User: The target is an ANTAR domain-containing protein from Actinomycetes.

Target sequence: MTVLLDDAVTSALSHIRTGSPEHVREDLREALTSTGPVPREAIAYVEAADEHLAYGEVMEARMLLTVAHRLLAPSPLQPAAVQPAVVLPTQVSPPTTPIRV

Starting nanobody, numbered sequentially along its chain: QVKLQESGGGLVQPGESLTLSCAVSVRISASWITGWYRQAPGKQREMVASIFSRSLINYLDSVKGRFTVSRDNTKNTVKLQMNSLKPEDTAIYYCNANNPLPGIRADYWGQGTQVTVSS

Folding the sequences together gives this model.
Amino acid sequence: MTVLLDDAVTSALSHIRTGSPEHVREDLREALTSTGPVPREAIAYVEAADEHLAYGEVMEARMLLTVAHRLLAPSPLQPAAVQPAVVLPTQVSPPTTPIRV
Amino acid sequence: QVKLQESGGGLVQPGESLTLSCAVSVRISASWITGWYRQAPGKQREMVASIFSRSLINYLDSVKGRFTVSRDNTKNTVKLQMNSLKPEDTAIYYCNANNPLPGIRADYWGQGTQVTVSS
Repeated sequence: MTVLLDDAVTSALSHIRTGSPEHVREDLREALTSTGPVPREAIAYVEAADEHLAYGEVMEARMLLTVAHRLLAPSPLQPAAVQPAVVLPTQVSPPTTPIRV
Repeated sequence: QVKLQESGGGLVQPGESLTLSCAVSVRISASWITGWYRQAPGKQREMVASIFSRSLINYLDSVKGRFTVSRDNTKNTVKLQMNSLKPEDTAIYYCNANNPLPGIRADYWGQGTQVTVSS
């Protein structure tokens, strides 16, 4: 059975707190292998969520799947917060301690 | 707190290779975005390579095909294999790890390691 990635993410978000993590992971992995053209960032967030589920880290997985869900939405507007943080250099080296508290 | 320690820099001839390594003091979970930046004297710092999950790996155009970023979550290390080095690659190379997730939101930098490719 082919499962669209958006459908799999939506289902995972519905079941992640009450369902079996193994079934959620299986569904996500199946959708990843059969997915059509979706943003590469959405794929990365689903993969990261799957890894967190392997460690029982449900809160992190929910947060990552929420980002993936937004990236898969057909809306023409996307929040800036869903953009990857690695696009541009911002700093050379952060200080080890703040000067002021 | 999270600490990053780079190693593997040095002085090499054009065409040679170096492997940079970055030890991270905590487990690098899948939600961490890790990578390498560089800054040459008088120039702006630029992203060289970044890795997020298995599917999102990005490179600066001028290093594609020559540099490879990887990470080993079991050893908490991020590596940059630099092949076919050119004088233009001379810079201080910095390791970066960041986590954009709400409630975590972290951005850590190493102190840098010098790479010098003689002309």

All structures and binding changes here are a computational model's predictions, not observations.

What happens with the binder edits Ser50→Gly and Phe52→Trp?

Expert: This variant ranks far lower than the starting design. Both edits lie in CDR2, where Ser50 has no lasting contact with the target, but Phe52 rests against Ala44, Tyr45 and Ala48 on a target helix. The two alanines leave a shallow nonpolar surface that suits a flat ring. Tryptophan may be too bulky there, or glycine may loosen the supporting backbone, but the variant has no reliable pose to tell these apart. The starting design remains the current lead.

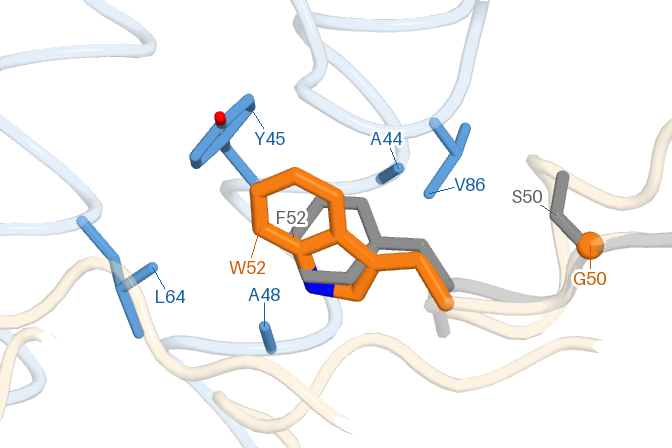
Phe52→Trp and Ser50→Gly are laid onto the earlier pose near target Ala44, Tyr45 and Ala48, with old side chains gray, new ones orange and target residues blue. Each close-up shows one of several predicted models, with close polar atoms joined by dashes; the text follows the consensus of the predictions, so the two can differ.

User: What about Ile33→Val, Leu56→Asn and Pro102→Ser?

Expert: The combination is inferior by the score and is dropped. In the current lead, Leu56 in CDR2 lies against target Glu41 and Ala44, Pro102 in CDR3 touches target Met63, and Ile33 in CDR1 has no steady partner. The model cannot place the variant with confidence. Making two nonpolar contact residues polar plausibly weakens packing, though no single edit can be blamed.

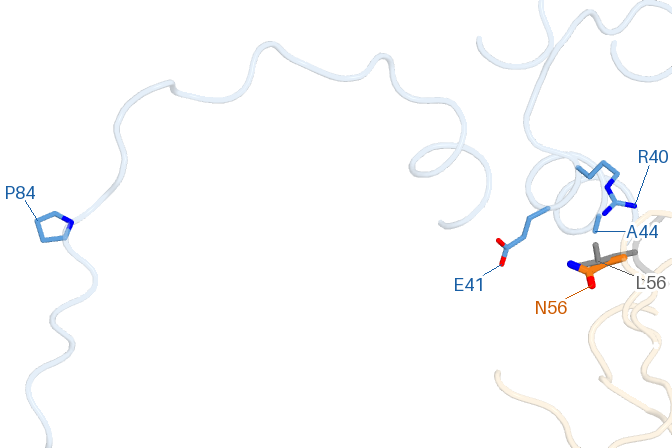
Leu56→Asn is shown with target Arg40, Glu41 and Ala44.

User: How does Ser53→Glu with Pro102→Ile fare?

Expert: It is less likely to bind, by the model, so the current lead stays. Ser53 in CDR2 sits against target Ala44 and hydrogen-bonds to its backbone and to target Glu47. Glutamate would bring a longer, negatively charged side chain close to that acid, while isoleucine could reshape CDR3 beside target Met63. Both explanations are inferences, since no dependable pose emerges.

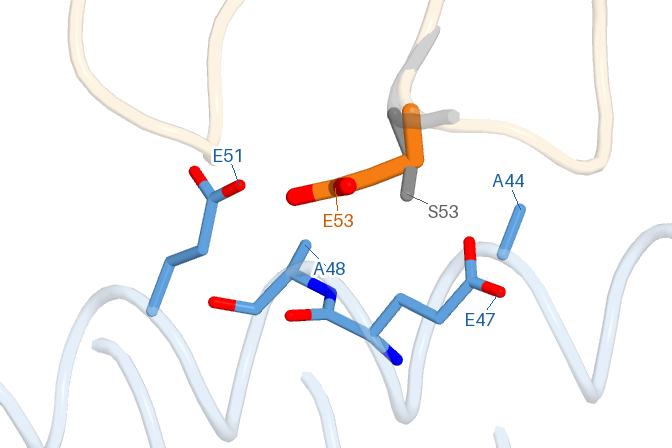
Ser53→Glu is laid onto the earlier pose beside target Ala44, Glu47, Ala48 and Glu51.

User: And Ser53→Ala alone?

Expert: This ranks higher and becomes the current lead. The binder shifts, and Ala53 keeps the contact with target Ala44 while giving up serine's hydrogen bonds. Those bonds appear dispensable: a hydroxyl must shed water to enter an interface, and a plain methyl group may suit this close approach to the helix better.

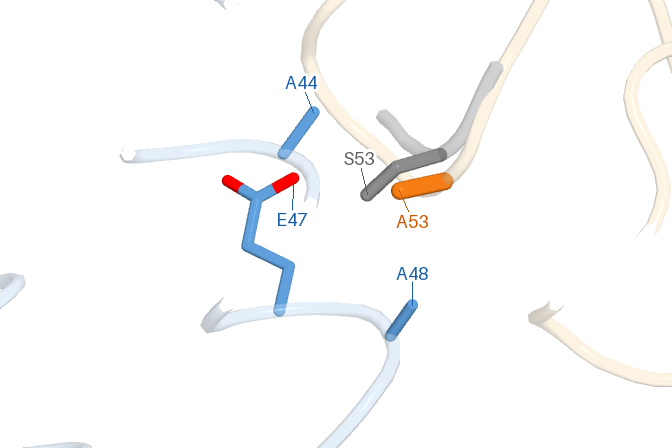
Ser53→Ala is shown with target Ala44, Glu47 and Ala48.

User: What do Phe52→Leu, Ser55→Tyr and Tyr108→Asn do together?

Expert: The variant is far inferior to the current lead by the score. It removes the ring that covers target Ala44, Tyr45 and Ala48. It also replaces Ser55 in CDR2, whose backbone hydrogen-bonds to target Arg40 and Glu47 and whose hydroxyl reaches Glu47 too. Tyr108 in CDR3 has no regular contact to lose. No trustworthy pose results, and the CDR2 edits are the likelier causes.

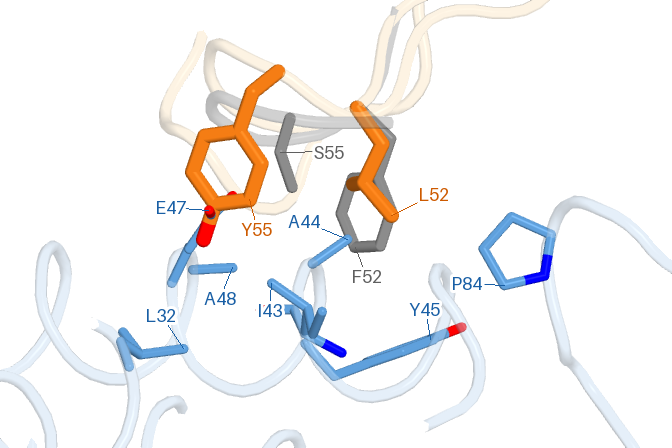
Ser55→Tyr and Phe52→Leu are laid onto the earlier pose near target Ile43, Ala44, Tyr45, Glu47 and Ala48.

User: What if Phe52→Leu is paired with Leu101→Val?

Expert: That ranks far lower as well, and the model finds no convincing placement. Leu101 in CDR3 nestles against target Met63 and Leu64, which the shorter valine may not reach. At binder position 52, leucine is still hydrophobic but lacks the broad aromatic face. Its presence in both this variant and the previous one suggests that the ring matters, without isolating the effect.

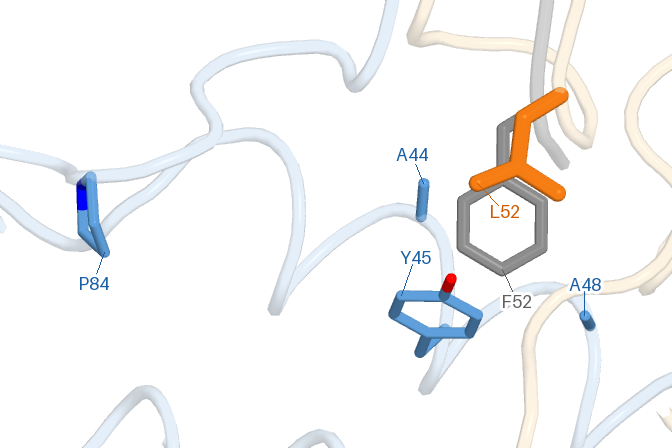
Phe52→Leu is shown with target Ala44, Tyr45 and Ala48.

User: How about Ile33→Leu, Ser55→Gly and Pro100→Leu?

Expert: By the model, this variant is less likely to bind, and it is set aside. Gly55 only grazes target Arg40 and Glu47, where serine forms hydrogen bonds. From positions previously out of contact, Leu33 brushes target Val86 and Val87, and Leu100 in CDR3 rests on Val86.

In the shifted pose, binder Ser29 gains a hydrogen bond to target His52 as Ser31 loses one. Binder Phe52 trades target Ala48 for Val86, and binder Arg54 forms a salt bridge with target Asp50. The new contacts apparently fail to repay the lost ones.

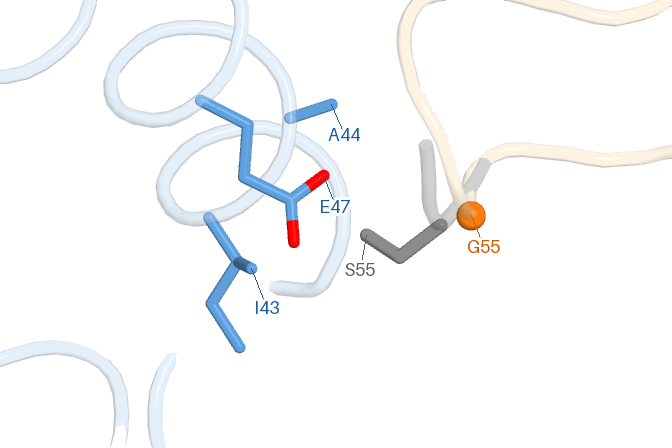
Ser55→Gly is shown with target Ile43, Ala44 and Glu47.

User: What comes of Ser29→Tyr, Ala30→Ser and Phe52→Ala?

Expert: They rank far lower than the current lead. In CDR1, Ser29 only skims target His52, while Ala30 fits against target Ala48 and Glu51. The edits add bulk and polarity there and strip the ring from binder position 52, probably uncovering the nonpolar patch on the helix. With no credible pose, their shares of the loss remain unknown.

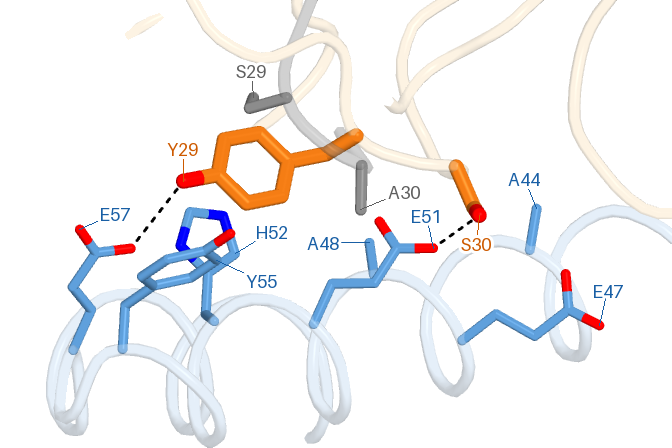
Ala30→Ser and Ser29→Tyr are shown with target Ala48, Glu51, His52 and Tyr55.

User: And Ser31→Phe with Ser55→Ala?

Expert: This pair is far less likely to bind, by the model, and yields no reliable complex. Ser31 in CDR1 hydrogen-bonds to target His52 through both backbone and side chain, tucked against that histidine and target Leu64. Phenylalanine probably crowds the spot, and Ala55 has no hydroxyl to offer target Glu47, so two polar anchors may be disturbed at once.

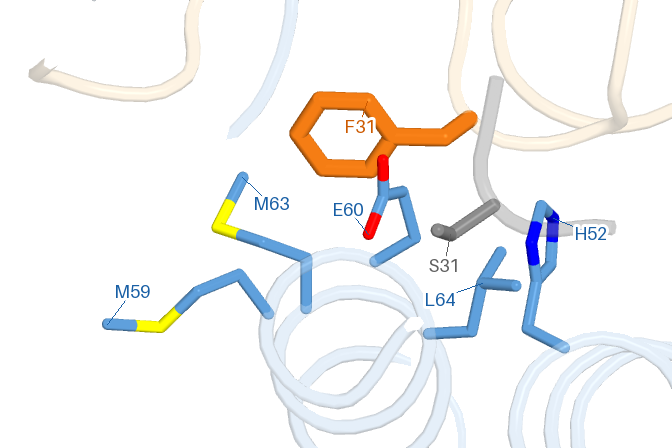
Ser31→Phe is shown with target His52, Glu60, Met63 and Leu64.

User: What is the result of Ala30→Gly and Ile104→Leu?

Expert: The variant is superior by the score, and both edits join Ala53 in the current lead. Gly30 exchanges alanine's packing against target Ala48 and Glu51 for a backbone hydrogen bond to Glu51, perhaps because the loop can come closer. Leu104 in CDR3 reaches target Glu60, whereas isoleucine has no stable contact. As the pose adjusts, binder Ile33, Tyr37 and Ala53 gain contacts with target Val92, Pro95 and Glu47, respectively. Either edit, or both, could account for the gain.

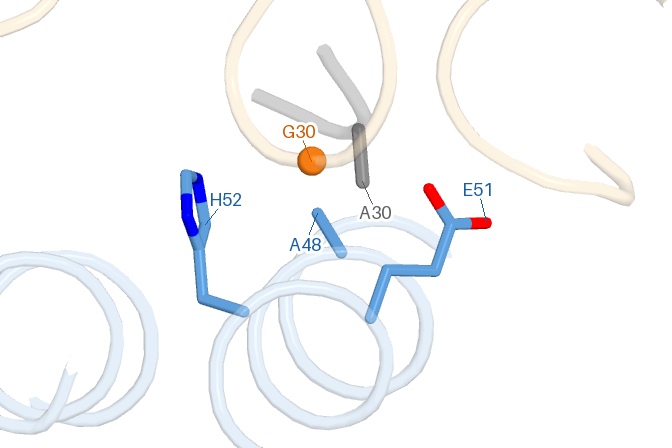
Ala30→Gly is shown with target Ala48, Glu51 and His52.

User: How does Ser55→His compare?

Expert: It ranks lower, so serine stays. Histidine still hydrogen-bonds to target Glu47, but the backbone bond to that residue disappears. The binder moves and loses its newly gained contacts at Ile33, Tyr37 and Ala53. Serine's small size seems to let backbone and side chain engage the glutamate together.

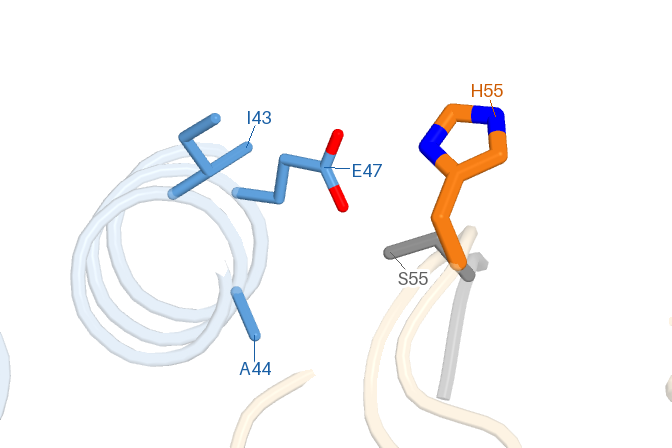
Ser55→His is shown with target Ile43, Ala44 and Glu47.

User: What about Pro102→Ala?

Expert: That edit is inferior by the score and is not kept. In the current lead, Pro102 leans on target Leu88, but alanine finds no consistent partner. Binder Ile33 moves from target Val92 to Leu88, binder Trp109 picks up Val92, and framework residues Tyr37 and Arg45 lose target Pro95 and Pro98. The cost may come from the lost packing or from a change in CDR3's shape.

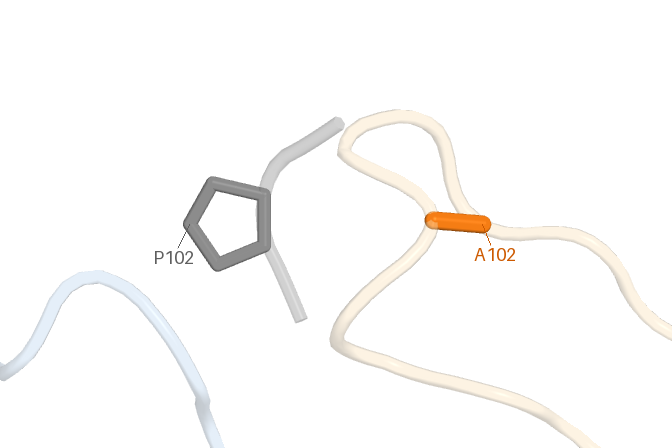
Pro102→Ala is shown with the old binder laid onto the new pose and no target residue near enough to draw.

User: And Ile33→Val by itself?

Expert: It ranks about the same, leaving the current lead unchanged. The shorter side chain no longer reaches target Val92. With the shift in pose, binder Tyr37, Arg45 and Pro100 also let go of target Pro95, Pro98 and Pro89. These contacts with the target's proline-rich tail therefore seem to contribute little.

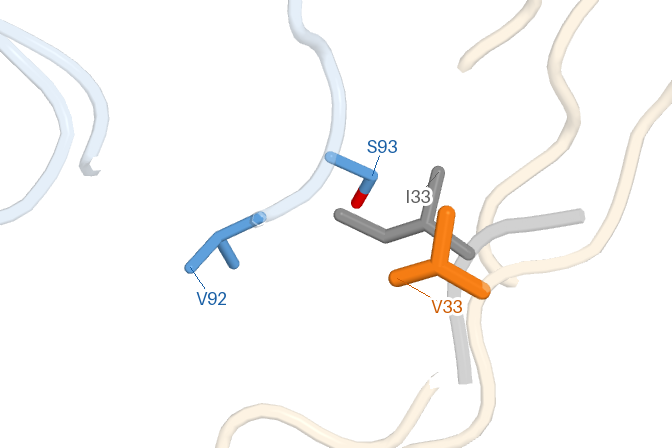
Ile33→Val is shown with target Val92 and Ser93.

User: What if Ile33→Val comes with Pro100→Leu and Pro102→Gly?

Expert: This variant is more likely to bind, by the model, and all three edits enter the current lead. Where Pro100 touches target Pro89 in the tail, Leu100 settles against target Tyr45 on the helix, a good partner for a hydrophobic side chain. Val33 and Gly102 give up the contacts with target Val92 and Leu88, and the framework contacts with target Pro95 and Pro98 go too.

Val33 alone is about neutral, which points toward the CDR3 edits. Yet Leu100 also appears in an earlier, lower-ranking variant, so context seems to matter. Flexible Gly102 may help it reach the tyrosine.

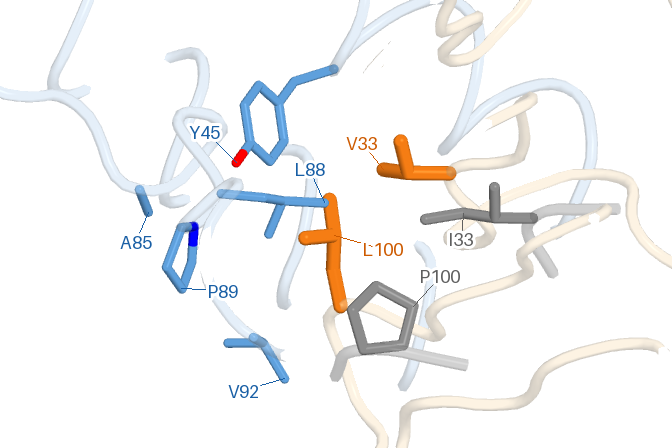
Pro100→Leu and Ile33→Val are shown with target Tyr45, Leu88, Pro89 and Val92.

User: What does Thr34→Val do?

Expert: It is roughly level by the score and is not carried forward. Neither side chain at this CDR1 position keeps contact with the target, so although the pose shifts, swapping a hydroxyl for a methyl has little evident consequence.

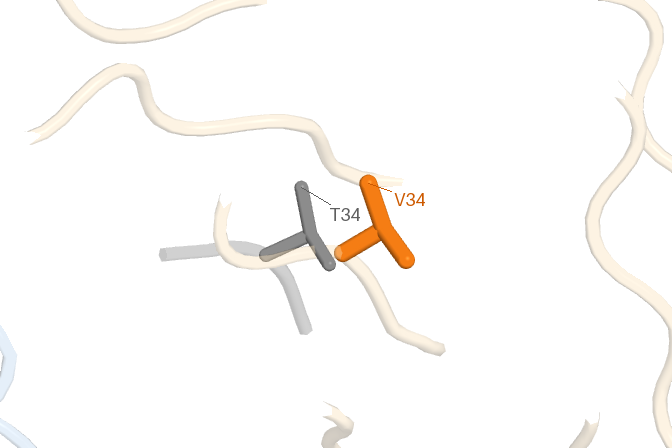
Thr34→Val is shown with no target residue close enough to draw.

User: How about Leu100→Ser?

Expert: This ranks lower than the current lead. The packing against target Tyr45 is lost, and in the altered pose serine makes only glancing contact with target Leu64 and Pro84. As a single edit, it supports the idea that a larger nonpolar side chain is useful here.

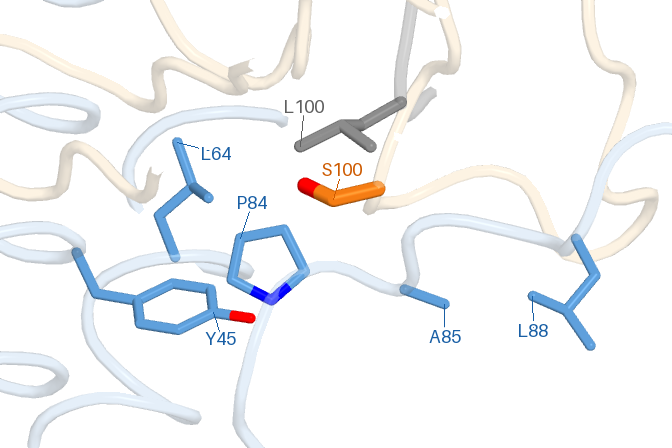
Leu100→Ser is shown with target Tyr45, Leu64 and Pro84.

User: And Phe52→His, Ser55→Leu and Leu101→Asp?

Expert: The variant is far inferior by the score and cannot be placed reliably. Histidine offers a more polar ring to target Ala44, Tyr45 and Ala48, and leucine cannot replace serine's side-chain bond to target Glu47. Aspartate puts a negative charge where Leu101 lies against target Glu60, Met63 and Leu64, an acidic and hydrophobic surface. Any of these mismatches could contribute.

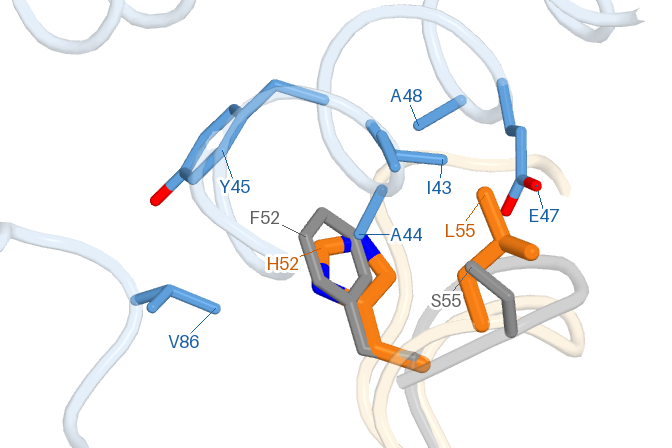
Ser55→Leu and Phe52→His are laid onto the earlier pose near target Ala44, Tyr45, Glu47 and Ala48.

User: Which design is best overall, and what does this target want from a binder?

Expert: The best carries Ala30→Gly, Ile33→Val, Ser53→Ala, Pro100→Leu, Pro102→Gly and Ile104→Leu. It ranks far higher than the start, and its interface is predicted with confidence.

Its sequence is: QVKLQESGGGLVQPGESLTLSCAVSVRISGSWVTGWYRQAPGKQREMVASIFARSLINYLDSVKGRFTVSRDNTKNTVKLQMNSLKPEDTAIYYCNANNLLGGLRADYWGQGTQVTVSS

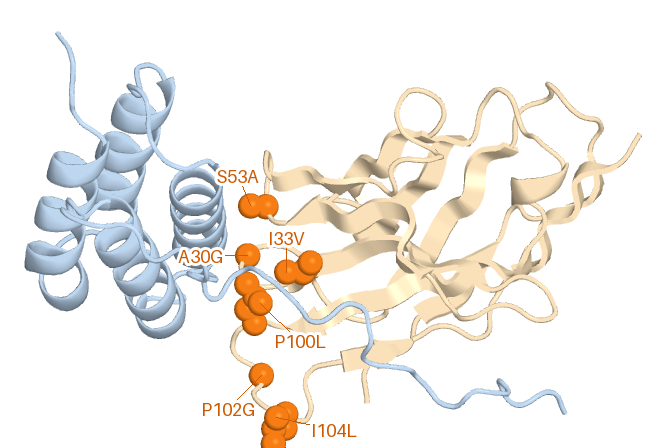
The whole final complex shows the target in pale blue and the binder in pale orange, with side chains that differ from the start as orange spheres.

The predictions favor a close fit to the target's helices over added contacts with its tail. Hydrophobic binder residues supply the packing: Phe52 on target Ala44, Tyr45 and Ala48, Leu56 on target Arg40, Glu41 and Ala44, Leu100 on target Tyr45, and Leu101 on target Glu60, Met63 and Leu64.

Small residues are favored where the binder comes closest. Ala53 fits against the helix, while Gly30, Ser31 and Ser55 hydrogen-bond to target Glu51, His52 and Glu47, respectively. Binder Arg27 and Arg71 add salt bridges to target Glu57 and Glu51, though no variant tests them.

On the binder, the predictions argue against histidine at 55, serine at 100 and alanine in place of proline at 102. Less directly, because the edits come in combinations, they also disfavor replacing Phe52, adding bulk at 31, and placing acidic side chains at 53 or 101 beside the target's glutamates.